# Nanobody design against the molybdopterin synthase sulfur carrier subunit

The target is the molybdopterin synthase sulfur carrier subunit from a Rhodospirillaceae bacterium.

Target sequence: MIKPKVRVVLANSLSRQYTGGKTDFEIEATRVRDILKALQGMFPGIREHLEEETAVSIDGMIYDDAYLQEVTASAEVFFIPKLDAG

Starting nanobody, numbered sequentially along the chain: QVQLQESGGGLVQAGGSLRLTCALSERSVIPFVMGWFRQPPGKEREFVASLSVTLGPTHYTDSVKGRFTISRDNAENTLYLQMNSLKTEDTAVYYCAALVRHLDQTYGVDMYWGQGTQVTVSS

Folding the sequences together gives this model.
Amino acid sequence: MIKPKVRVVLANSLSRQYTGGKTDFEIEATRVRDILKALQGMFPGIREHLEEETAVSIDGMIYDDAYLQEVTASAEVFFIPKLDAG
Amino acid sequence: QVQLQESGGGLVQAGGSLRLTCALSERSVIPFVMGWFRQPPGKEREFVASLSVTLGPTHYTDSVKGRFTISRDNAENTLYLQMNSLKTEDTAVYYCAALVRHLDQTYGVDMYWGQGTQVTVSS
């Protein structure tokens, strides 16, 4: 088995700025860093913004720094603006 | 228009209980994740509990495990936080949050926050 496919969804504000409106992806990954590498390959410049300006939800758990977190098959991963909006 | 309204906060003595309620005003959305965060006085906002609506699992920060229970009323789009055995360090403004997709959209998600409800635990 190489890598499980995980569902990745970007918040609409991020997709408008960085991906031309694409929000939903299916990415082979075992860690969040694999997702970041894949997205950077598709959309140059996005990785630094994801690392610095977003929180990550993995199966409903929300992380401010998810870089090393593992993901499993059929995981649901969301990238959302940081929670410190106020 | 999507709005989250928290209620149930207040002043309570240590060892007491409170139940927070968060009502999602809009029925034309599909919730994916809902949760509670809190901001203690003079500190940054921190995660408390969450629930994956789509997958089912619940999650808790370590300091509240065994004392707090997150749940949801499927029929009413209402999120609850049952807070038992309250401690003074639980004093904070509690915020409800929801990650949703609007029914008129095929893709994407948006994150919405409530205005917060104050919980004060006295010794």
């Amino acid at each position: 088995m190489i890598k499980p496919k995980v569902r990745v969804v970007l918040a609409n504000s991020l997709s408008r700025q960085y991906t031309g409106g694409k929000t939903d992806f299916e990415i082979e990954a075992t860690r969040v860093r694999d997702i970041l590498k894949a997205l950077q390959g598709m959309f140059p410049g996005i990785r630094e913004h994801l690392e610095e300006e977003t929180a990550v939800s993995i199966d409903g758990m929300i992380y401010d720094d998810a870089y090393l977190q593992e993901v499993t098959a059929s995981a649901e991963v969301f990238f959302i603006p940081k929670l410190d909006a106020g | 228009q999507v709005q989250l309204q928290e209620s149930g906060g207040g002043l309570v003595q240590a060892g007491g209980s409170l139940r927070l309620t968060c009502a999602l005003s809009e029925r034309s959305v599909i919730p994916f994740v809902m949760g509670w965060f809190r901001q203690p006085p003079g500190k940054e906002r921190e995660f408390v509990a969450s629930l994956s609506v789509t997958l089912g699992p619940t999650h808790y920060t370590d300091s509240v495990k065994g004392r707090f229970t997150i749940s949801r009323d499927n029929a009413e789009n209402t999120l609850y936080l049952q807070m038992n055995s309250l401690k003074t360090e639980d004093t904070a403004v509690y915020y409800c949050a929801a990650l949703v997709r609007h029914l008129d959209q095929t893709y994407g998600v948006d994150m919405y926050w409530g205005q917060g409800t104050q919980v004060t635990v006295s010794s």

All structures here are computer models, and effects on binding are predicted by scoring their interfaces, not measured.

## 1. P31I, T54R and M111F

This variant ranks level with the starting nanobody, which remains the reference. In CDR2, R54 replaces a hydrogen bond to target E76 with a salt bridge, but also brings a positive charge near target R7, possibly offsetting the benefit. F111 in CDR3 packs against target I80 as methionine does, and CDR1 position 31 has no lasting contact in either form.

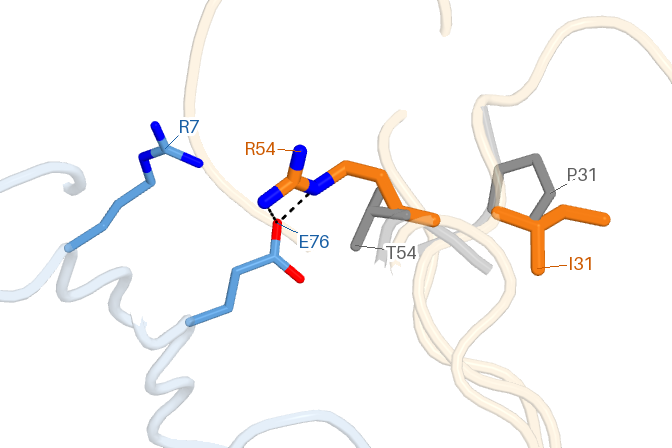
T54R and P31I with target R7 and E76, showing old side chains in gray, new ones in orange and target residues in blue. Dashes in these pictures mark polar contacts in a single prediction; the text follows the consensus of the predictions, so the two can differ.

## 2. G108D and V109M

Predicted affinity falls sharply, and the variant has no reliable pose. In the reference, these CDR3 residues hydrogen-bond through their backbones, G108 to target T23 and D24, and V109 to target N12. V109 also packs against target V9 and F78. Larger side chains may disturb this close fit, and D108 could repel target D24.

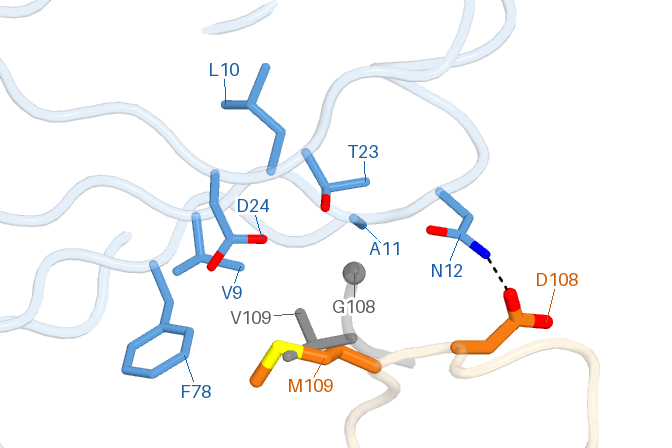
V109M and G108D with target V9, N12, T23, D24 and F78.

## 3. H59I and L99F

The pair is a large predicted loss, with no dependable placement on the target. H59 in CDR2 lies against target G60 and M61 and hydrogen-bonds to the backbone of target D59, a bond that an isoleucine side chain cannot make. L99F adds bulk where CDR3 meets target F78 and I80. Either change could be responsible.

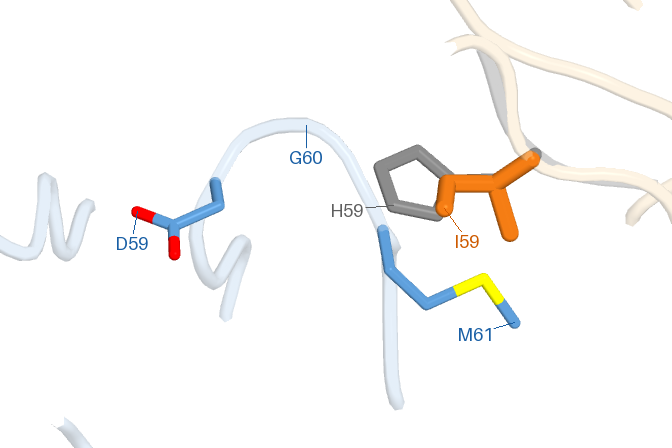
H59I with target D59, G60 and M61, the variant overlaid on the reference pose.

## 4. T54N and Q105Y

This variant ranks lower, and its binding mode is uncertain. Asparagine is polar but differs in shape from threonine, so it may not reproduce T54's hydrogen bond to target E76. Q105Y puts a ring at a CDR3 position that only grazes target N12.

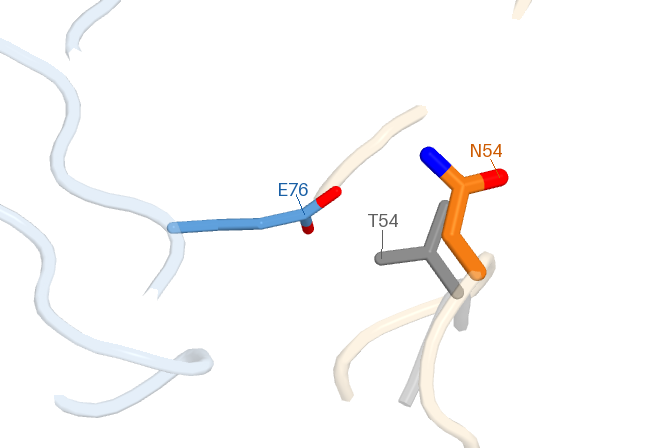
T54N with target E76.

## 5. F32Q and L99F

Predicted affinity is about unchanged, so the reference stays. Q32 in CDR1 still packs against target F78, and F99 keeps leucine's contacts with target F78 and I80, while backbone bonds shift around binder positions 108 and 109. Phenylalanine can thus fit at 99, at least alongside Q32, which makes H59I the likelier problem in variant 3.

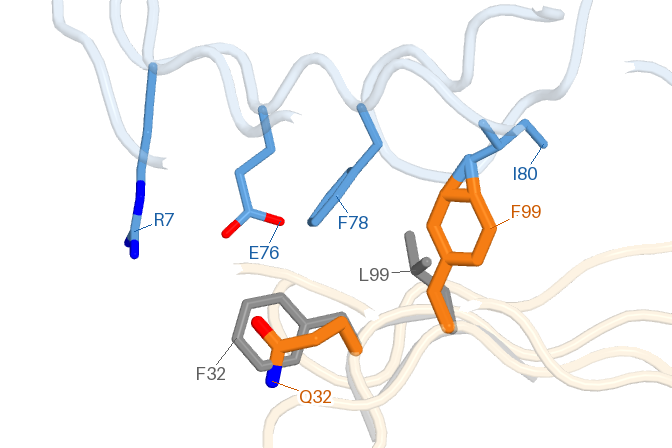
L99F and F32Q with target R7, E76, F78 and I80.

## 6. F32Y and L99Q

These changes are predicted to impair binding severely, and no convincing pose emerges. Both add polar groups where the reference meets target F78. Q99 may be especially costly, since it places an amide against the hydrophobic surface of target F78 and I80, though the added hydroxyl of Y32 could also matter.

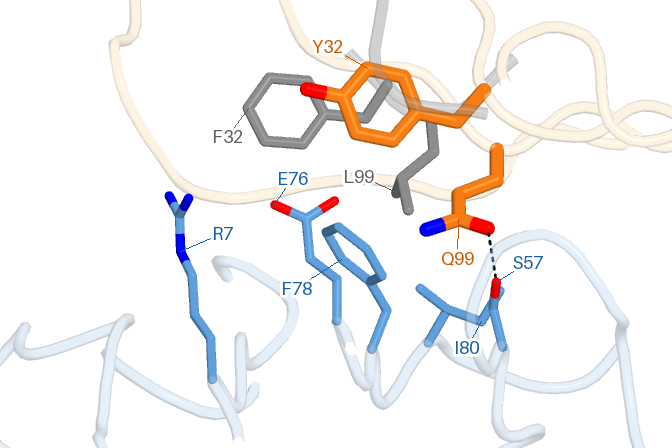
L99Q and F32Y with target R7, S57, E76, F78 and I80.

## 7. F32Y, G108I and D110N

The variant is far inferior by the score and lacks a trustworthy pose. A branched side chain at 108 could obstruct the backbone's approach to target T23 and D24, while D110N removes the charge from a hydrogen-bond partner of target N12. F32Y again accompanies a large loss, but is never tested alone.

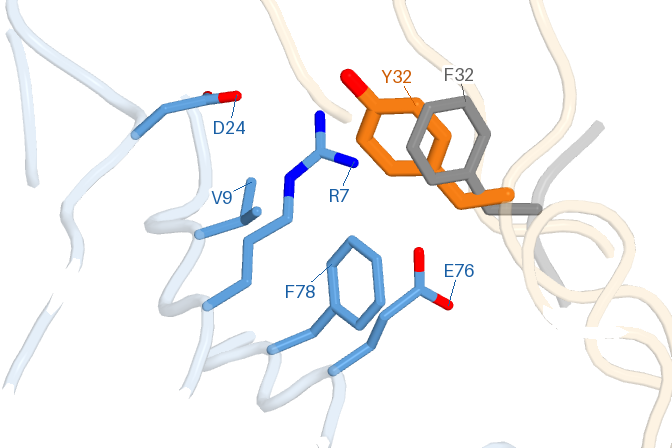
F32Y with target R7, V9, D24, E76 and F78.

## 8. S52R and V109M

This pair ranks far lower, again without a well-defined complex. S52 in CDR2 only brushes target D59, G60 and E76, where arginine would suit the charge but demand more room. The recurrence of V109M in a large loss suggests that its longer chain fits poorly against target V9 and F78.

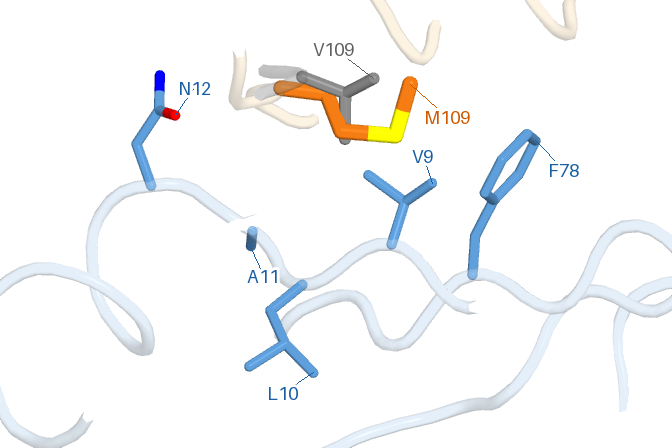
V109M with target V9, N12 and F78.

## 9. L55R and L99I

Predicted affinity rises, and the variant becomes the reference. L55 in CDR2 rests against target D59 and E76, an acidic setting for a hydrocarbon side chain. R55 still packs on target E76, adds a hydrogen bond to the backbone of target S74 and brings a complementary charge. I99 preserves the packing on target F78 and I80.

CDR3 also adjusts: V109 gains a backbone bond to target L10, while Y107 and G108 lose contact with target D24. Arginine offers the clearer chemical explanation, but neither change is isolated.

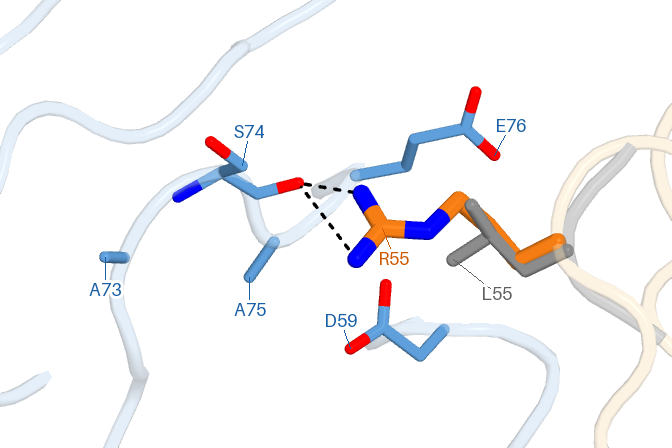
L55R with target D59, S74 and E76.

## 10. S52Y and R55Q

The result is a large predicted loss. Y52 packs on target D59 and G60 and hydrogen-bonds to target E76, but neutral Q55 has no stable contact, and T54 loses its own bond to target E76. The tyrosine's new contacts apparently cannot make up for what its neighbours give up.

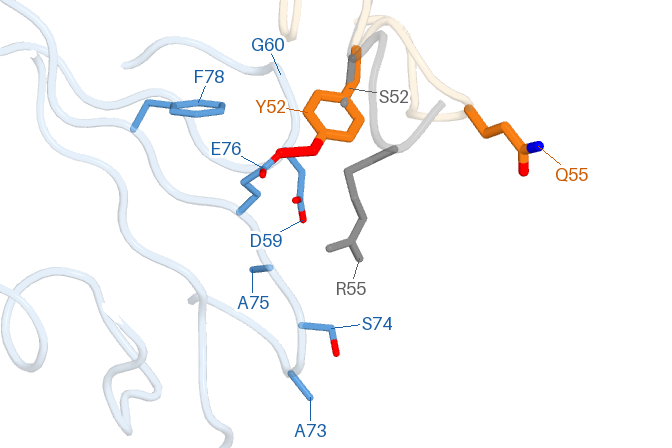
S52Y and R55Q with target D59, G60, S74 and E76.

## 11. S50P and V109Y

Predicted affinity drops steeply, and the model cannot place the nanobody with confidence. Proline removes the hydroxyl with which S50 in CDR2 can bond to the backbone of target G60, and may distort its own strand. Tyrosine is probably too bulky for valine's place against target V9 and F78.

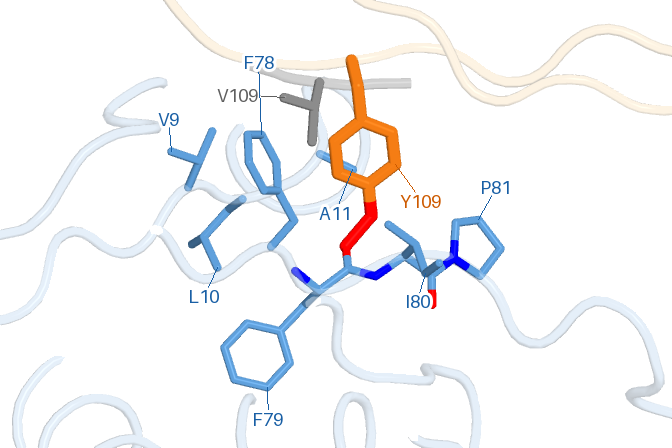
V109Y with target V9, L10, A11 and F78.

## 12. P57I and M111F

This variant is superior by the score and takes over as the reference, retaining R55 and I99. F111 extends methionine's contact with target I80 to target L83, plausibly covering more hydrophobic surface. Position 57 in CDR2 only skims target D59 before and after, though replacing proline may relax the loop.

Binder Y107 and G108 regain target D24, and in this model R55 forms a salt bridge with target D59. Since M111F also appears in the neutral variant 1, its benefit may depend on context, or P57I may contribute.

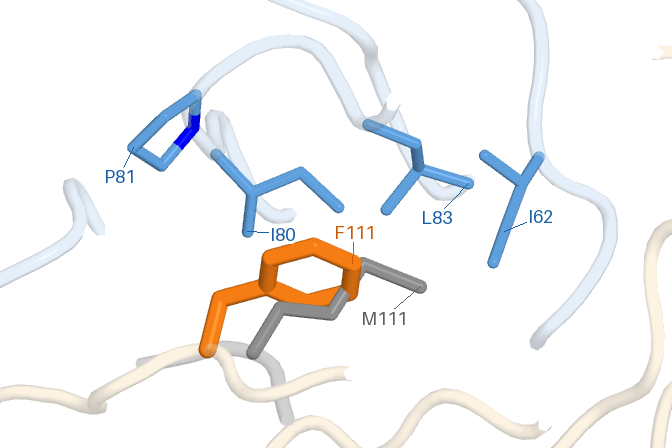
M111F with target I62, I80, P81 and L83.

## 13. S52R and F111Y

The pair is predicted to impair binding. R52 forms salt bridges with target D59 and E76 and bonds to the backbone of target S74. However, R55 loses target D59 and T54 loses its bond to target E76, so the new arginine seems to compete for partners already in use. Y111 keeps the packing on target I80 and L83.

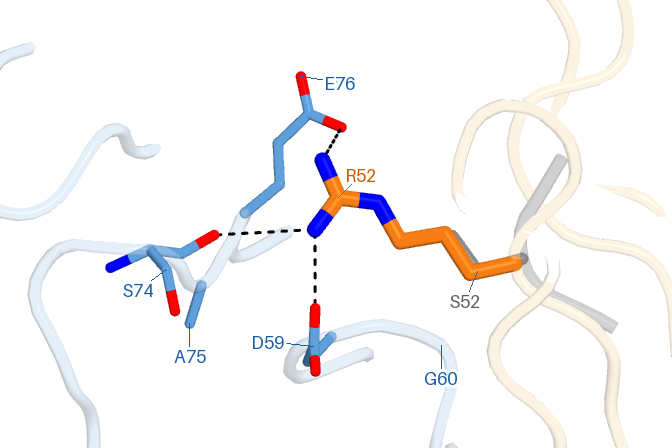
S52R with target D59, S74 and E76.

## 14. S52G and R55S

This variant ranks far below the reference. S55 keeps none of arginine's contacts with target D59, S74 and E76, G52 merely grazes target G60, and T54's bond to target E76 disappears. Shortening both side chains appears to leave the acidic patch poorly engaged.

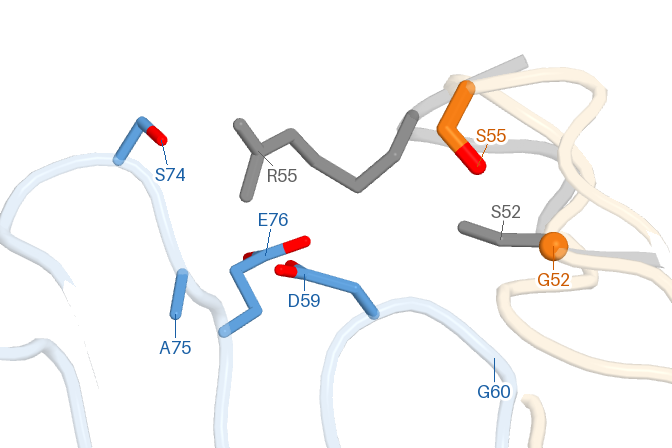
R55S and S52G with target D59, G60, S74 and E76.

## 15. T54R and R55H

Predicted affinity falls. R54 makes a salt bridge with target E76, but the shorter, mostly neutral H55 has only glancing contact with target D59, S74 and E76. Given that T54R is tolerated in variant 1, the loss of R55 is the likelier cause. A positive charge at 54 does not seem to replace one at 55.

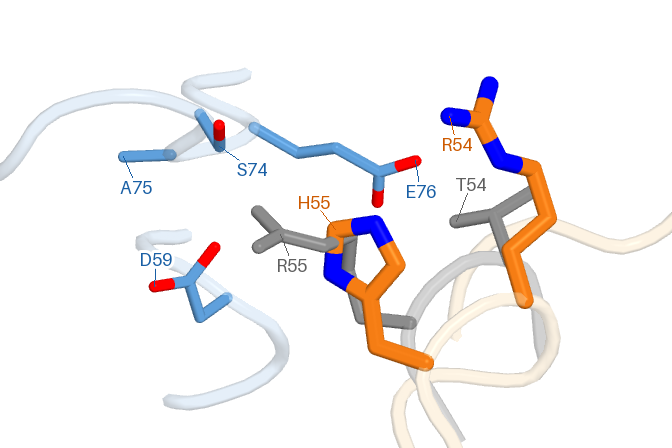
R55H and T54R with target D59, S74 and E76.

## 16. Y107F and G108P

These CDR3 changes bring a large predicted loss. Position 107 moves from target D24 to target N12 and R16, and P108 loses glycine's backbone bonds to target T23 and D24. Proline has no backbone NH and restricts the chain's shape, which could explain the loop's rearrangement.

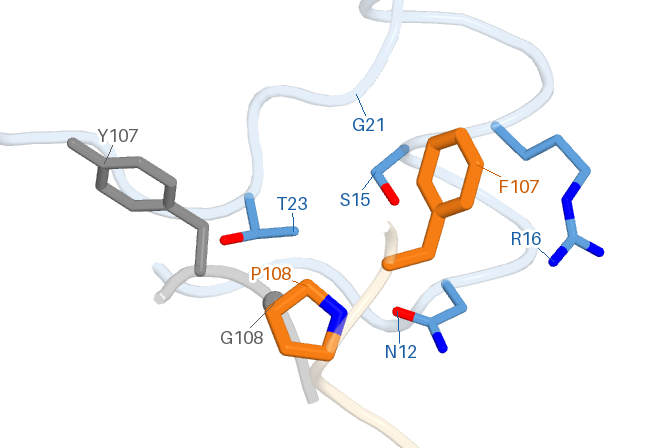
Y107F and G108P with target N12, R16 and T23, the reference binder overlaid on the new pose.

## 17. Y107V and F111Y

The variant ranks about the same, and the reference is kept. V107 still packs on target D24, so a ring seems unnecessary there. Y111 holds target I80, though not target L83. This tolerance points toward S52R in variant 13, and the freedom at 107 points toward G108P in variant 16.

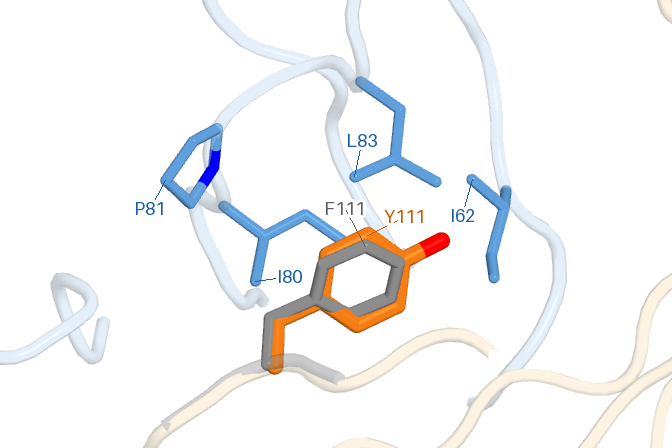
F111Y with target I62, I80, P81 and L83.

## 18. P31I, D104S and T106P

Together these changes are predicted to improve binding, and all are carried into the new reference. None of these positions has a persistent target contact before or after, and framework R45 loses its packing on target D84, so the contacts do not explain the gain. Proline might stiffen CDR3, and S104 removes a negative charge from a binder facing acidic residues, but both ideas are conjecture.

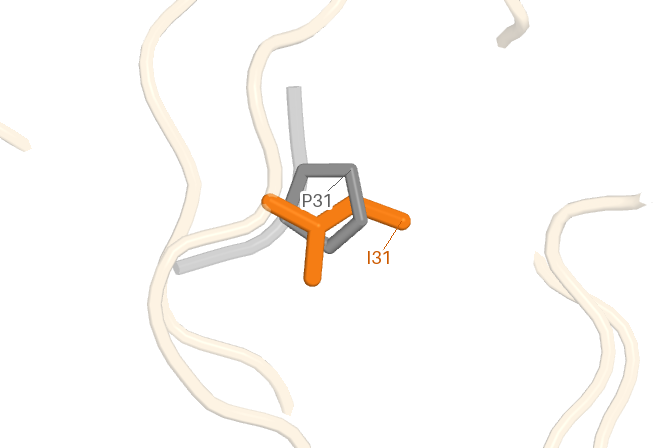
P31I, with no target residue near enough to be drawn.

## 19. S52D and D110E

This pair is far inferior by the score. D52 puts a negative charge beside target D59 and E76, and both T54's bond and R55's packing with target E76 are lost. E110 keeps aspartate's hydrogen bond and packing with target N12, so repulsion at 52 is the more plausible cause.

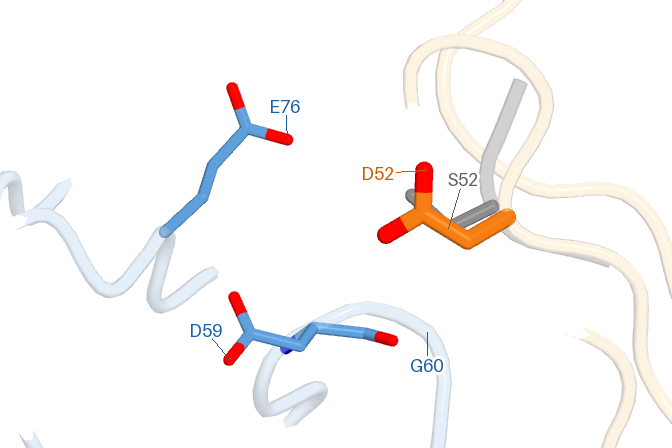
S52D with target D59, G60 and E76.

## The best design and what the target wants

Variant 18 is the best overall, ranking far higher than the start with a confidently modelled interface. It carries P31I, L55R, P57I, L99I, D104S, T106P and M111F.

Final sequence: QVQLQESGGGLVQAGGSLRLTCALSERSVIIFVMGWFRQPPGKEREFVASLSVTRGITHYTDSVKGRFTISRDNAENTLYLQMNSLKTEDTAVYYCAAIVRHLSQPYGVDFYWGQGTQVTVSS

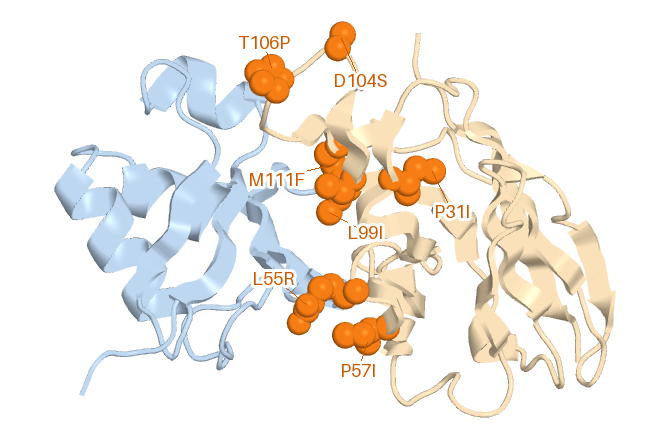
The final complex, with the target in pale blue, the binder in pale orange and side chains that differ from the start as orange spheres.

At the acidic patch of target D59 and E76, the predictions favor arginine at binder 55, supported by T54's hydrogen bond and a small serine at 52. Every variant that replaces R55 or S52 ranks lower, even when it adds salt bridges. Binder S50 and H59 bond to the neighbouring target backbone from D59 to M61 and are best retained.

Across target F78, I80 and L83, the predictions favor hydrophobic packing from binder F32, I99 and F111, although Q32, F99 and Y111 are each tolerated in one combination. Framework F37, R45, F47 and W113, which are never varied, complete the cover of target M61, I62 and L83.

Near target V9, N12, T23 and D24, the predictions favor a close backbone fit, with glycine at binder 108, a compact valine at 109 and D110 bonding to target N12. Binder 107 is more forgiving, and loop positions without lasting contacts are worth varying.

Because changes always come in groups, individual effects remain inferences. On that basis, the predictions argue against added bulk at binder 108 or 109, tyrosine at 32, a polar residue at 99, a large or acidic side chain at 52, and giving up the arginine at 55.